# Nanobody substitutions against a bacterial four-helix bundle protein

The target is a four-helix bundle protein from bacteria: MFDFEKFEVYKKAKLFFNDITTFLEESKRLNNRISDQLYRAALSIPLNIAEGAGRYSKPDKRNFYTIARGSVFECTAIIDILHDKDMLSQNQKEEYYNKLEELSKMLSGLINSLR

The starting nanobody, numbered sequentially like the target: QVKLEESGGGLVQAGGSLRLSCAASGSTFDIFSMGWFRQAPGKEREFVADIVFYDNRTYYADSVKGRFTIYRDNYKNTVYLQMNSLKPEDTAVYYCNAFLLSTLEHYWGQGTQVTVSS

All structures and binding effects described here are computed, not measured.

## Tyr54Gly/Phe99Gln/Glu105Arg

In the starting binder, our reference, Tyr54 grazes target Leu47, Phe99 rests on target Ala53 and Gly54, and Glu105 has no stable contact. Versus the reference, this variant is predicted to bind far more weakly. It has no reliable pose. Losing the Phe99 ring may matter, but the substitutions cannot be separated.

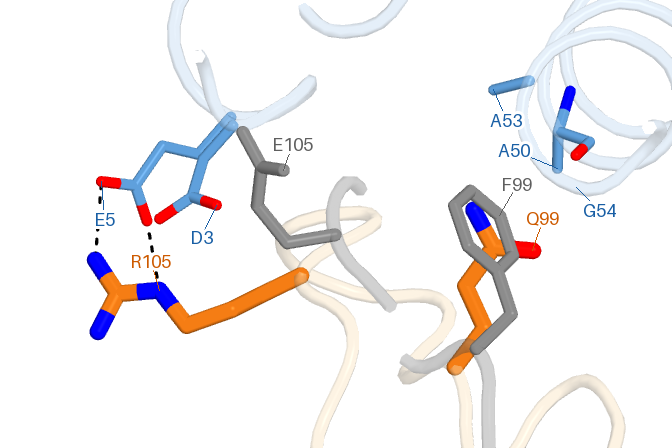
Phe99Gln and Glu105Arg near target Asp3, Ala50, Ala53 and Gly54, with old side chains gray, new ones orange and target residues blue. Throughout, dashed lines are the polar contacts of just the one model drawn; the discussion ignores those that don't recur across predictions.

## Phe32Leu/Asp55Gly/Glu105Gln

Binder Phe32, in CDR1, lies against target Ala50 and Glu51, while binder Asp55 and Glu105 make no lasting contact. The prediction for this variant is reduced binding. No convincing pose emerges. Phe32Leu is a suspect because it alone alters an existing contact.

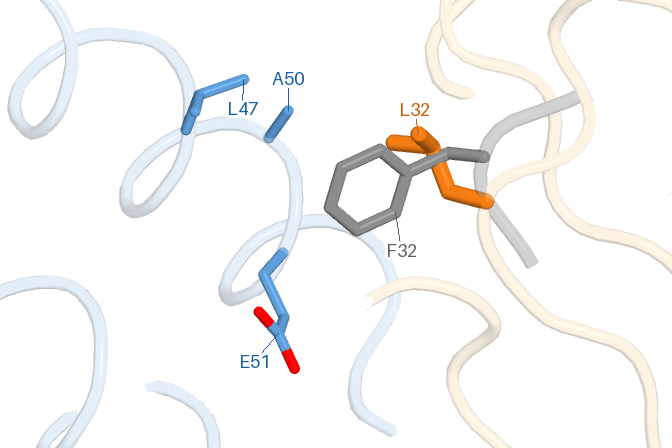
Phe32Leu beside target Leu47, Ala50 and Glu51.

## Leu104Phe

Binder Leu104, in CDR3, sits against target Lys6, Phe7 and Tyr10, and its backbone hydrogen-bonds to Lys6. With Leu104Phe applied, binding is expected to weaken. The pose becomes uncertain, leaving no contacts to explain why.

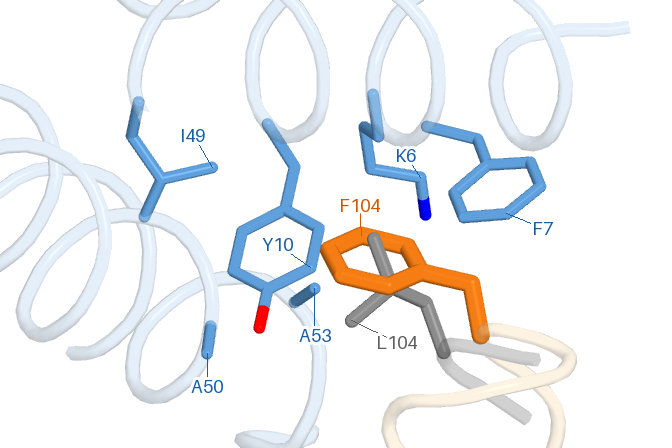
Leu104Phe among target Lys6, Phe7, Tyr10, Ile49, Ala50 and Ala53.

## Ser33Ile

Binder Ser33, in CDR1, has no consistent target contact. The predicted effect of Ser33Ile is to strengthen binding, and this variant becomes the reference. The isoleucine reaches target Gly54. Glycine leaves the helix backbone exposed, and a larger nonpolar side chain probably covers it better than serine does.

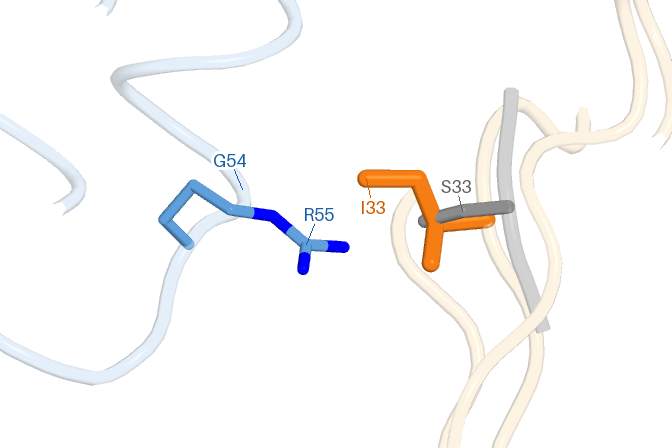
Ser33Ile beside target Gly54 and Arg55.

## Phe29Ser/Thr103Asp/Leu104Phe

Binder Phe29 and Thr103 lack stable contacts, while Leu104 lies on target Lys6, Phe7 and Tyr10. This variant's complex is predicted to be tighter than the reference's, and all three substitutions carry forward.

Binder Phe104 keeps the leucine's packing partners and adds target Ile49, Ala50 and Ala53. Binder Ser29 stays off the target, Asp103 brushes target Phe7, and binder Trp108 meets target Tyr56. The ring plausibly fills a nonpolar patch between helices. However, Leu104Phe alone was unfavorable in the starting binder, so any benefit seems to depend on Ile33 or the accompanying substitutions.

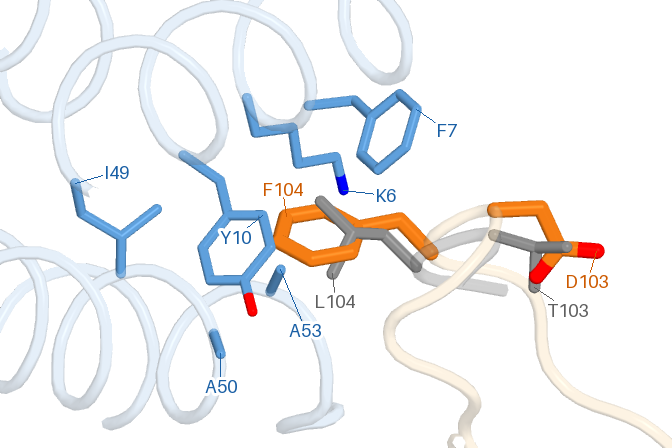
Leu104Phe and Thr103Asp near target Lys6, Phe7, Tyr10, Ile49, Ala50 and Ala53.

## Asn97Ile

Binder Asn97, at the base of CDR3, only skims Tyr56 in a target loop. The Asn97Ile variant is predicted to be the stronger binder and becomes the reference. Its own contact remains light, but target Tyr56 trades binder Trp108 for packing on binder Phe47 and a hydrogen bond with binder Asp50. The gain may be indirect, through better seating of that tyrosine.

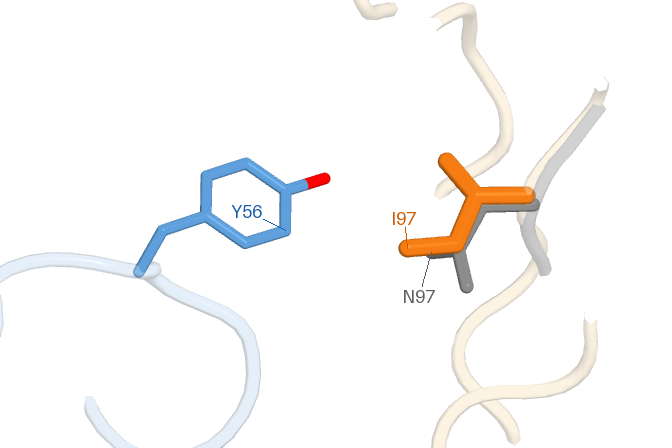
Asn97Ile beside target Tyr56.

## Asp50Trp

Binder Asp50, in CDR2, forms a salt bridge with target Arg55 and hydrogen-bonds to target Tyr56. The prediction here is sharply reduced binding.

Tryptophan makes neither bond and only grazes target Gly54, Arg55 and Tyr56. Target Tyr56 shifts from binder Phe47 to Ile97. Target Arg55 gains a hydrogen bond to binder Tyr59 but lies near binder Arg57, so an attraction has probably given way to repulsion.

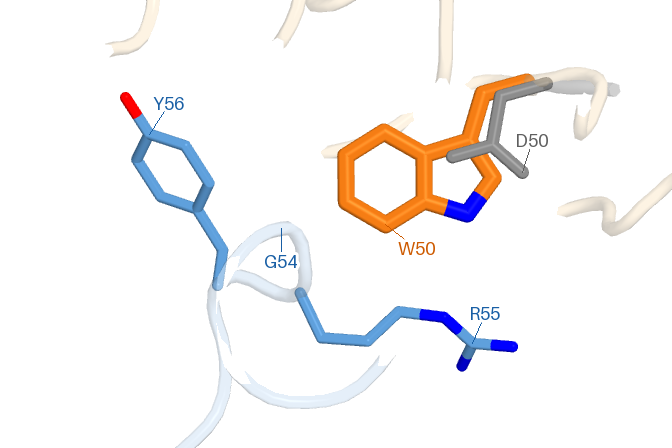
Asp50Trp beside target Gly54, Arg55 and Tyr56.

## Phe32Trp

Binder Phe32 covers target Ala50 and Glu51. With tryptophan there, binding is expected to weaken. The larger ring lies on target Leu47 and Ala50, leaving Glu51, while binder Asp50 and Ile97 gain packing on target Tyr56. Phenylalanine apparently fits this stretch of helix better.

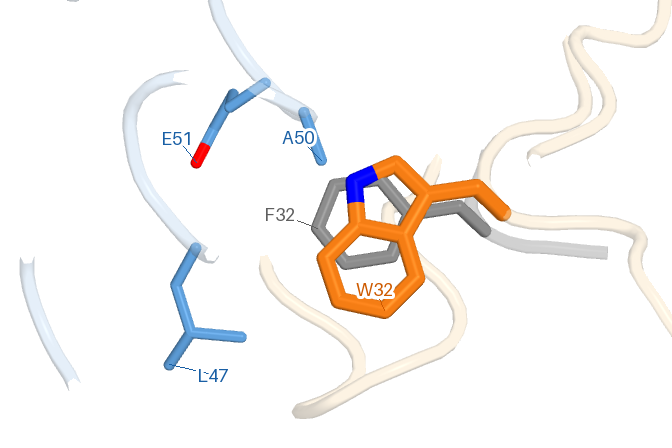
Phe32Trp beside target Leu47, Ala50 and Glu51.

## Asn56Gly

Binder Asn56, in CDR2, makes no persistent target contact. Asn56Gly is predicted to leave binding about as it is, and the reference stays. Glycine makes no contact either, consistent with a position outside the interface.

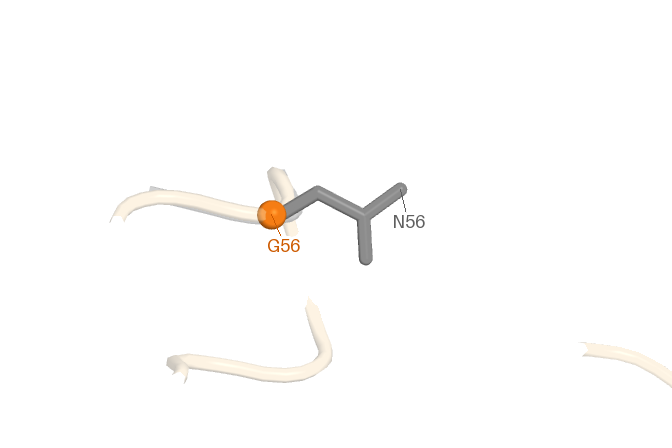
Asn56Gly, with no target residue close enough to draw.

## Leu101Tyr

In the reference, binder Leu101 in CDR3 leans on target Tyr10. The complex bearing Leu101Tyr is predicted to be looser. The new ring still meets Tyr10, so the contacts do not explain the loss.

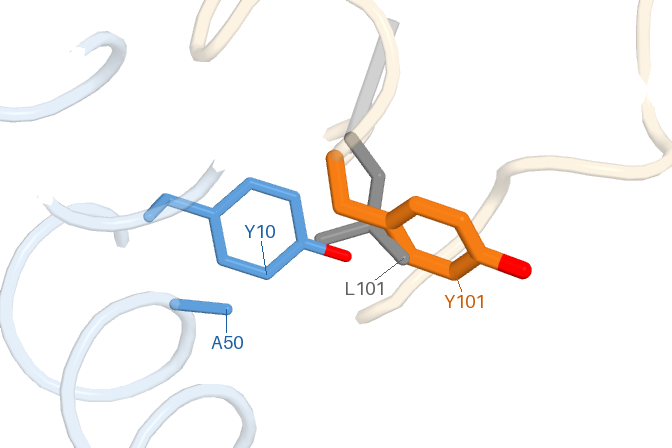
Leu101Tyr beside target Tyr10 and Ala50.

## Tyr59Ser/Leu101Arg/Asp103Arg

Binder Tyr59 hydrogen-bonds to target Glu51 and lies against Arg55. Binder Leu101 meets target Tyr10, and binder Asp103 brushes target Phe7. Versus the reference, this variant is predicted to be a much weaker binder. It has no dependable pose. A shortened side chain at 59 and positive charges beside aromatic target residues could both contribute.

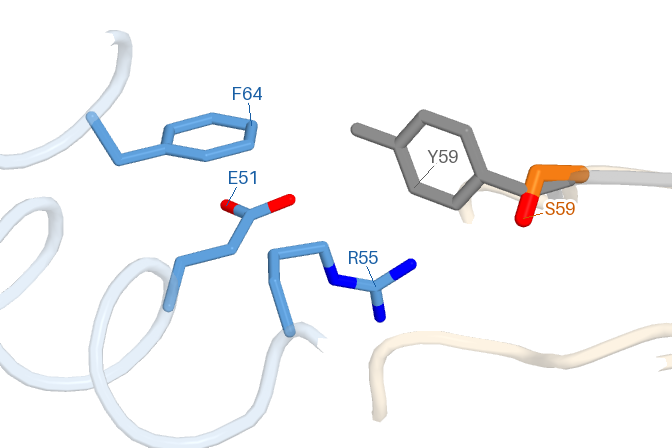
Tyr59Ser near target Glu51, Arg55 and Phe64, with the variant laid onto the reference's pose.

## Phe32Arg

Binder Phe32 rests on target Ala50 and Glu51. The prediction for Phe32Arg is greatly reduced binding. Arginine only skims target Leu47 and Glu51, forming no salt bridge. Binder Tyr54 also loses its packing on target Leu47, and binder Leu101 leaves target Tyr10. The site seems to need a flat nonpolar face despite the nearby acid.

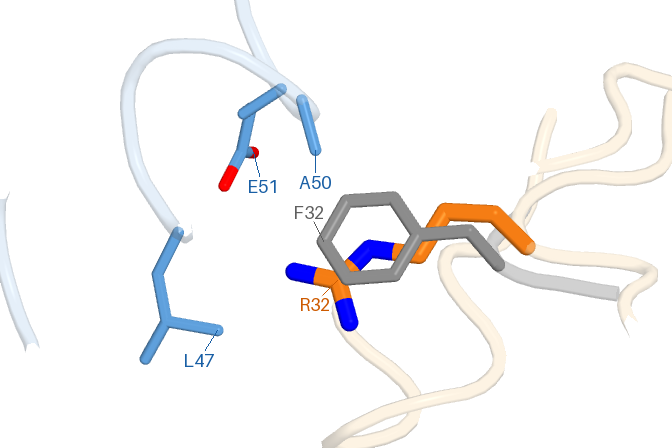
Phe32Arg beside target Leu47, Ala50 and Glu51.

## Tyr59Asp

Binder Tyr59, in CDR2, engages target Glu51 and Arg55. With Tyr59Asp applied, binding is expected to weaken. Both contacts vanish, and the aspartate lies near target Asp60. Binder Arg57 ends up near target Arg55, and binder Asp50 loses its hydrogen bond to target Tyr56. Lost reach and like-charge repulsion are plausible causes.

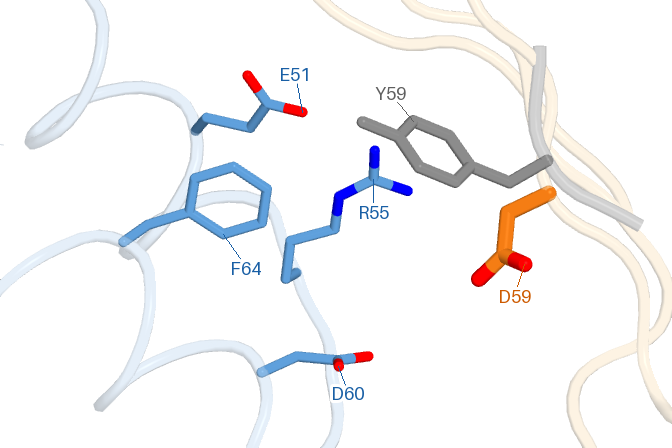
Tyr59Asp near target Glu51, Arg55, Asp60 and Phe64.

## Phe99Leu

Binder Phe99, in CDR3, lies over target Ala53 and Gly54. The predicted effect of Phe99Leu is to weaken binding severely. Leucine scarcely reaches these residues or target Ala50, and binder His106 loses its packing and hydrogen bond to Gly54. Such small target residues probably need a broad ring to cover them, so hydrophobicity alone is not enough.

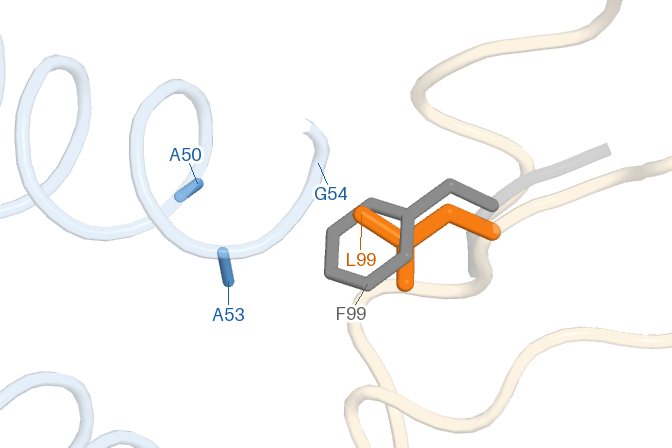
Phe99Leu beside target Ala50, Ala53 and Gly54.

## Asp50Asn/Phe99Trp/Leu101Asp

Binder Asp50 bonds with target Arg55 and Tyr56, binder Phe99 covers target Ala53 and Gly54, and binder Leu101 meets target Tyr10. This variant's complex is predicted to be far looser. No credible pose is found. Neutralizing the salt bridge, enlarging the ring and placing charge at a nonpolar contact could each be responsible.

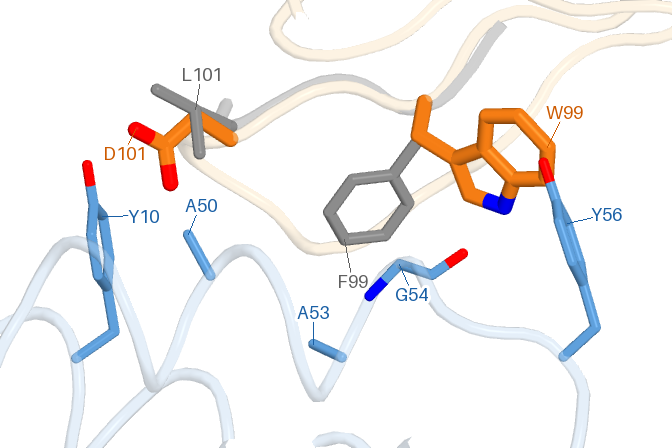
Phe99Trp and Leu101Asp near target Tyr10, Ala50, Ala53, Gly54 and Tyr56, with the variant laid onto the reference's pose.

## Leu101Pro

Binder Leu101 sits against target Tyr10. Versus the reference, Leu101Pro is predicted to be the weaker binder. Proline keeps Tyr10 and adds target Ala50, and binder Phe32 reaches target Leu47. However, binder Phe104 loses target Ile49 and Ala50, suggesting that proline's rigid backbone reshapes CDR3.

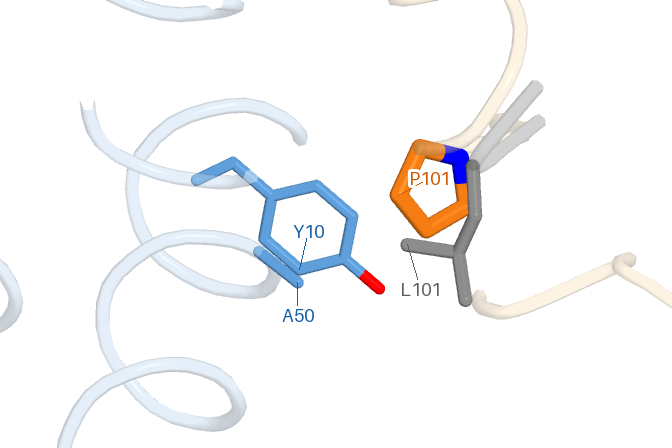
Leu101Pro beside target Tyr10 and Ala50.

## Phe32Lys/Tyr54Leu/Glu105Asn

Binder Phe32 covers target Ala50 and Glu51, binder Tyr54 rests on target Leu47, and binder Glu105 lies near the similarly charged target Asp3. The prediction is much reduced binding.

In the binder, Lys32 keeps only target Ala50, Leu54 loses stable contact, Asn105 grazes target Asp3, and Leu101 leaves target Tyr10. Losing aromatic packing probably outweighs any relief from repulsion.

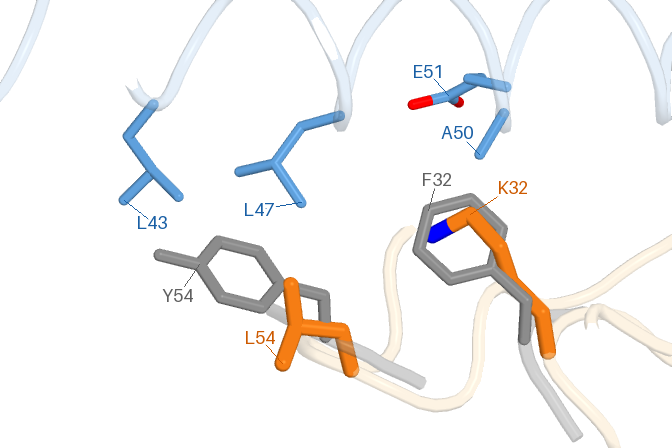
Phe32Lys and Tyr54Leu near target Leu43, Leu47, Ala50 and Glu51.

## Asp50Glu

Binder Asp50 pairs with target Arg55 and hydrogen-bonds to target Tyr56. With Asp50Glu applied, binding is expected to weaken greatly. Glutamate keeps the salt bridge and lies against Arg55, but the hydrogen bond goes. Binder His106 also loses target Tyr56, and binder Leu101 loses target Tyr10. The extra methylene may displace the binder, implying that length matters as well as charge.

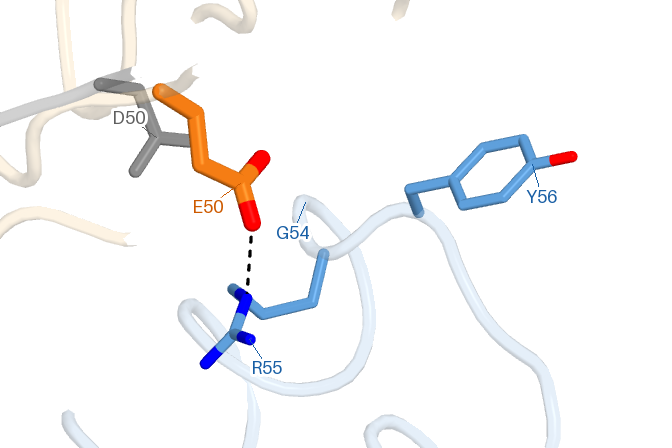
Asp50Glu beside target Gly54, Arg55 and Tyr56.

## Val52Lys/Phe99Asn/Phe104Lys

Binder Val52 skims target Glu51 and Arg55, binder Phe99 covers target Ala53 and Gly54, and binder Phe104 fills the patch around target Phe7 and Ile49. The predicted effect is to weaken binding drastically. No trustworthy pose remains. Polar replacements for both rings likely undo the nonpolar packing, though Val52Lys may contribute too.

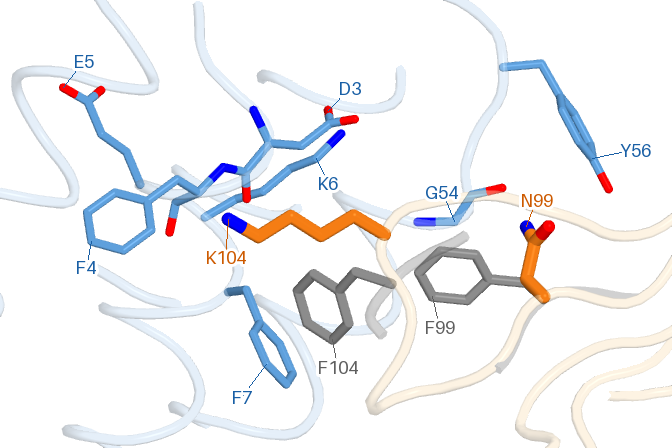
Phe104Lys and Phe99Asn near target Asp3, Lys6, Phe7, Gly54 and Tyr56, with the variant laid onto the reference's pose.

## The resulting design

The best design carries Phe29Ser/Ser33Ile/Asn97Ile/Thr103Asp/Leu104Phe. It has a confidently modelled interface and is predicted to bind far better than the starting nanobody.

Its sequence: QVKLEESGGGLVQAGGSLRLSCAASGSTSDIFIMGWFRQAPGKEREFVADIVFYDNRTYYADSVKGRFTIYRDNYKNTVYLQMNSLKPEDTAVYYCIAFLLSDFEHYWGQGTQVTVSS

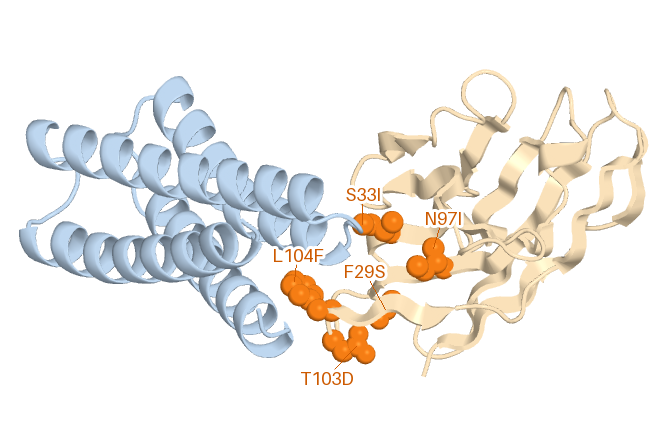
The final complex, with the target pale blue, the binder pale orange and side chains that differ from the start as orange spheres.

## What this target wants from a binder

The predictions favor nonpolar cover for the target's small helical residues: binder Phe32 over Ala50 and Glu51, Phe99 over Ala53 and Gly54, and Ile33 on Gly54. Binder Leu101 suits target Tyr10. Binder Phe104 spans the patch around target Phe7 and Ile49, though it is favored only alongside other substitutions.

At the target's Glu51 and its Arg55–Tyr56 loop, they favor precise polar partners. Binder Asp50 serves both loop residues, binder Arg57 and Tyr59 bond to Glu51, and binder His106 bonds to the backbone of target Gly54. Binder Phe37 and Phe47 cradle target Tyr56, with isoleucine preferred to asparagine at nearby binder position 97.

The predictions disfavor charge or extra bulk at binder position 32, a smaller side chain at 99, a longer one at 50, an acid at 59, and tyrosine or proline at 101. Even conservative substitutions at the main contacts can carry a large predicted cost.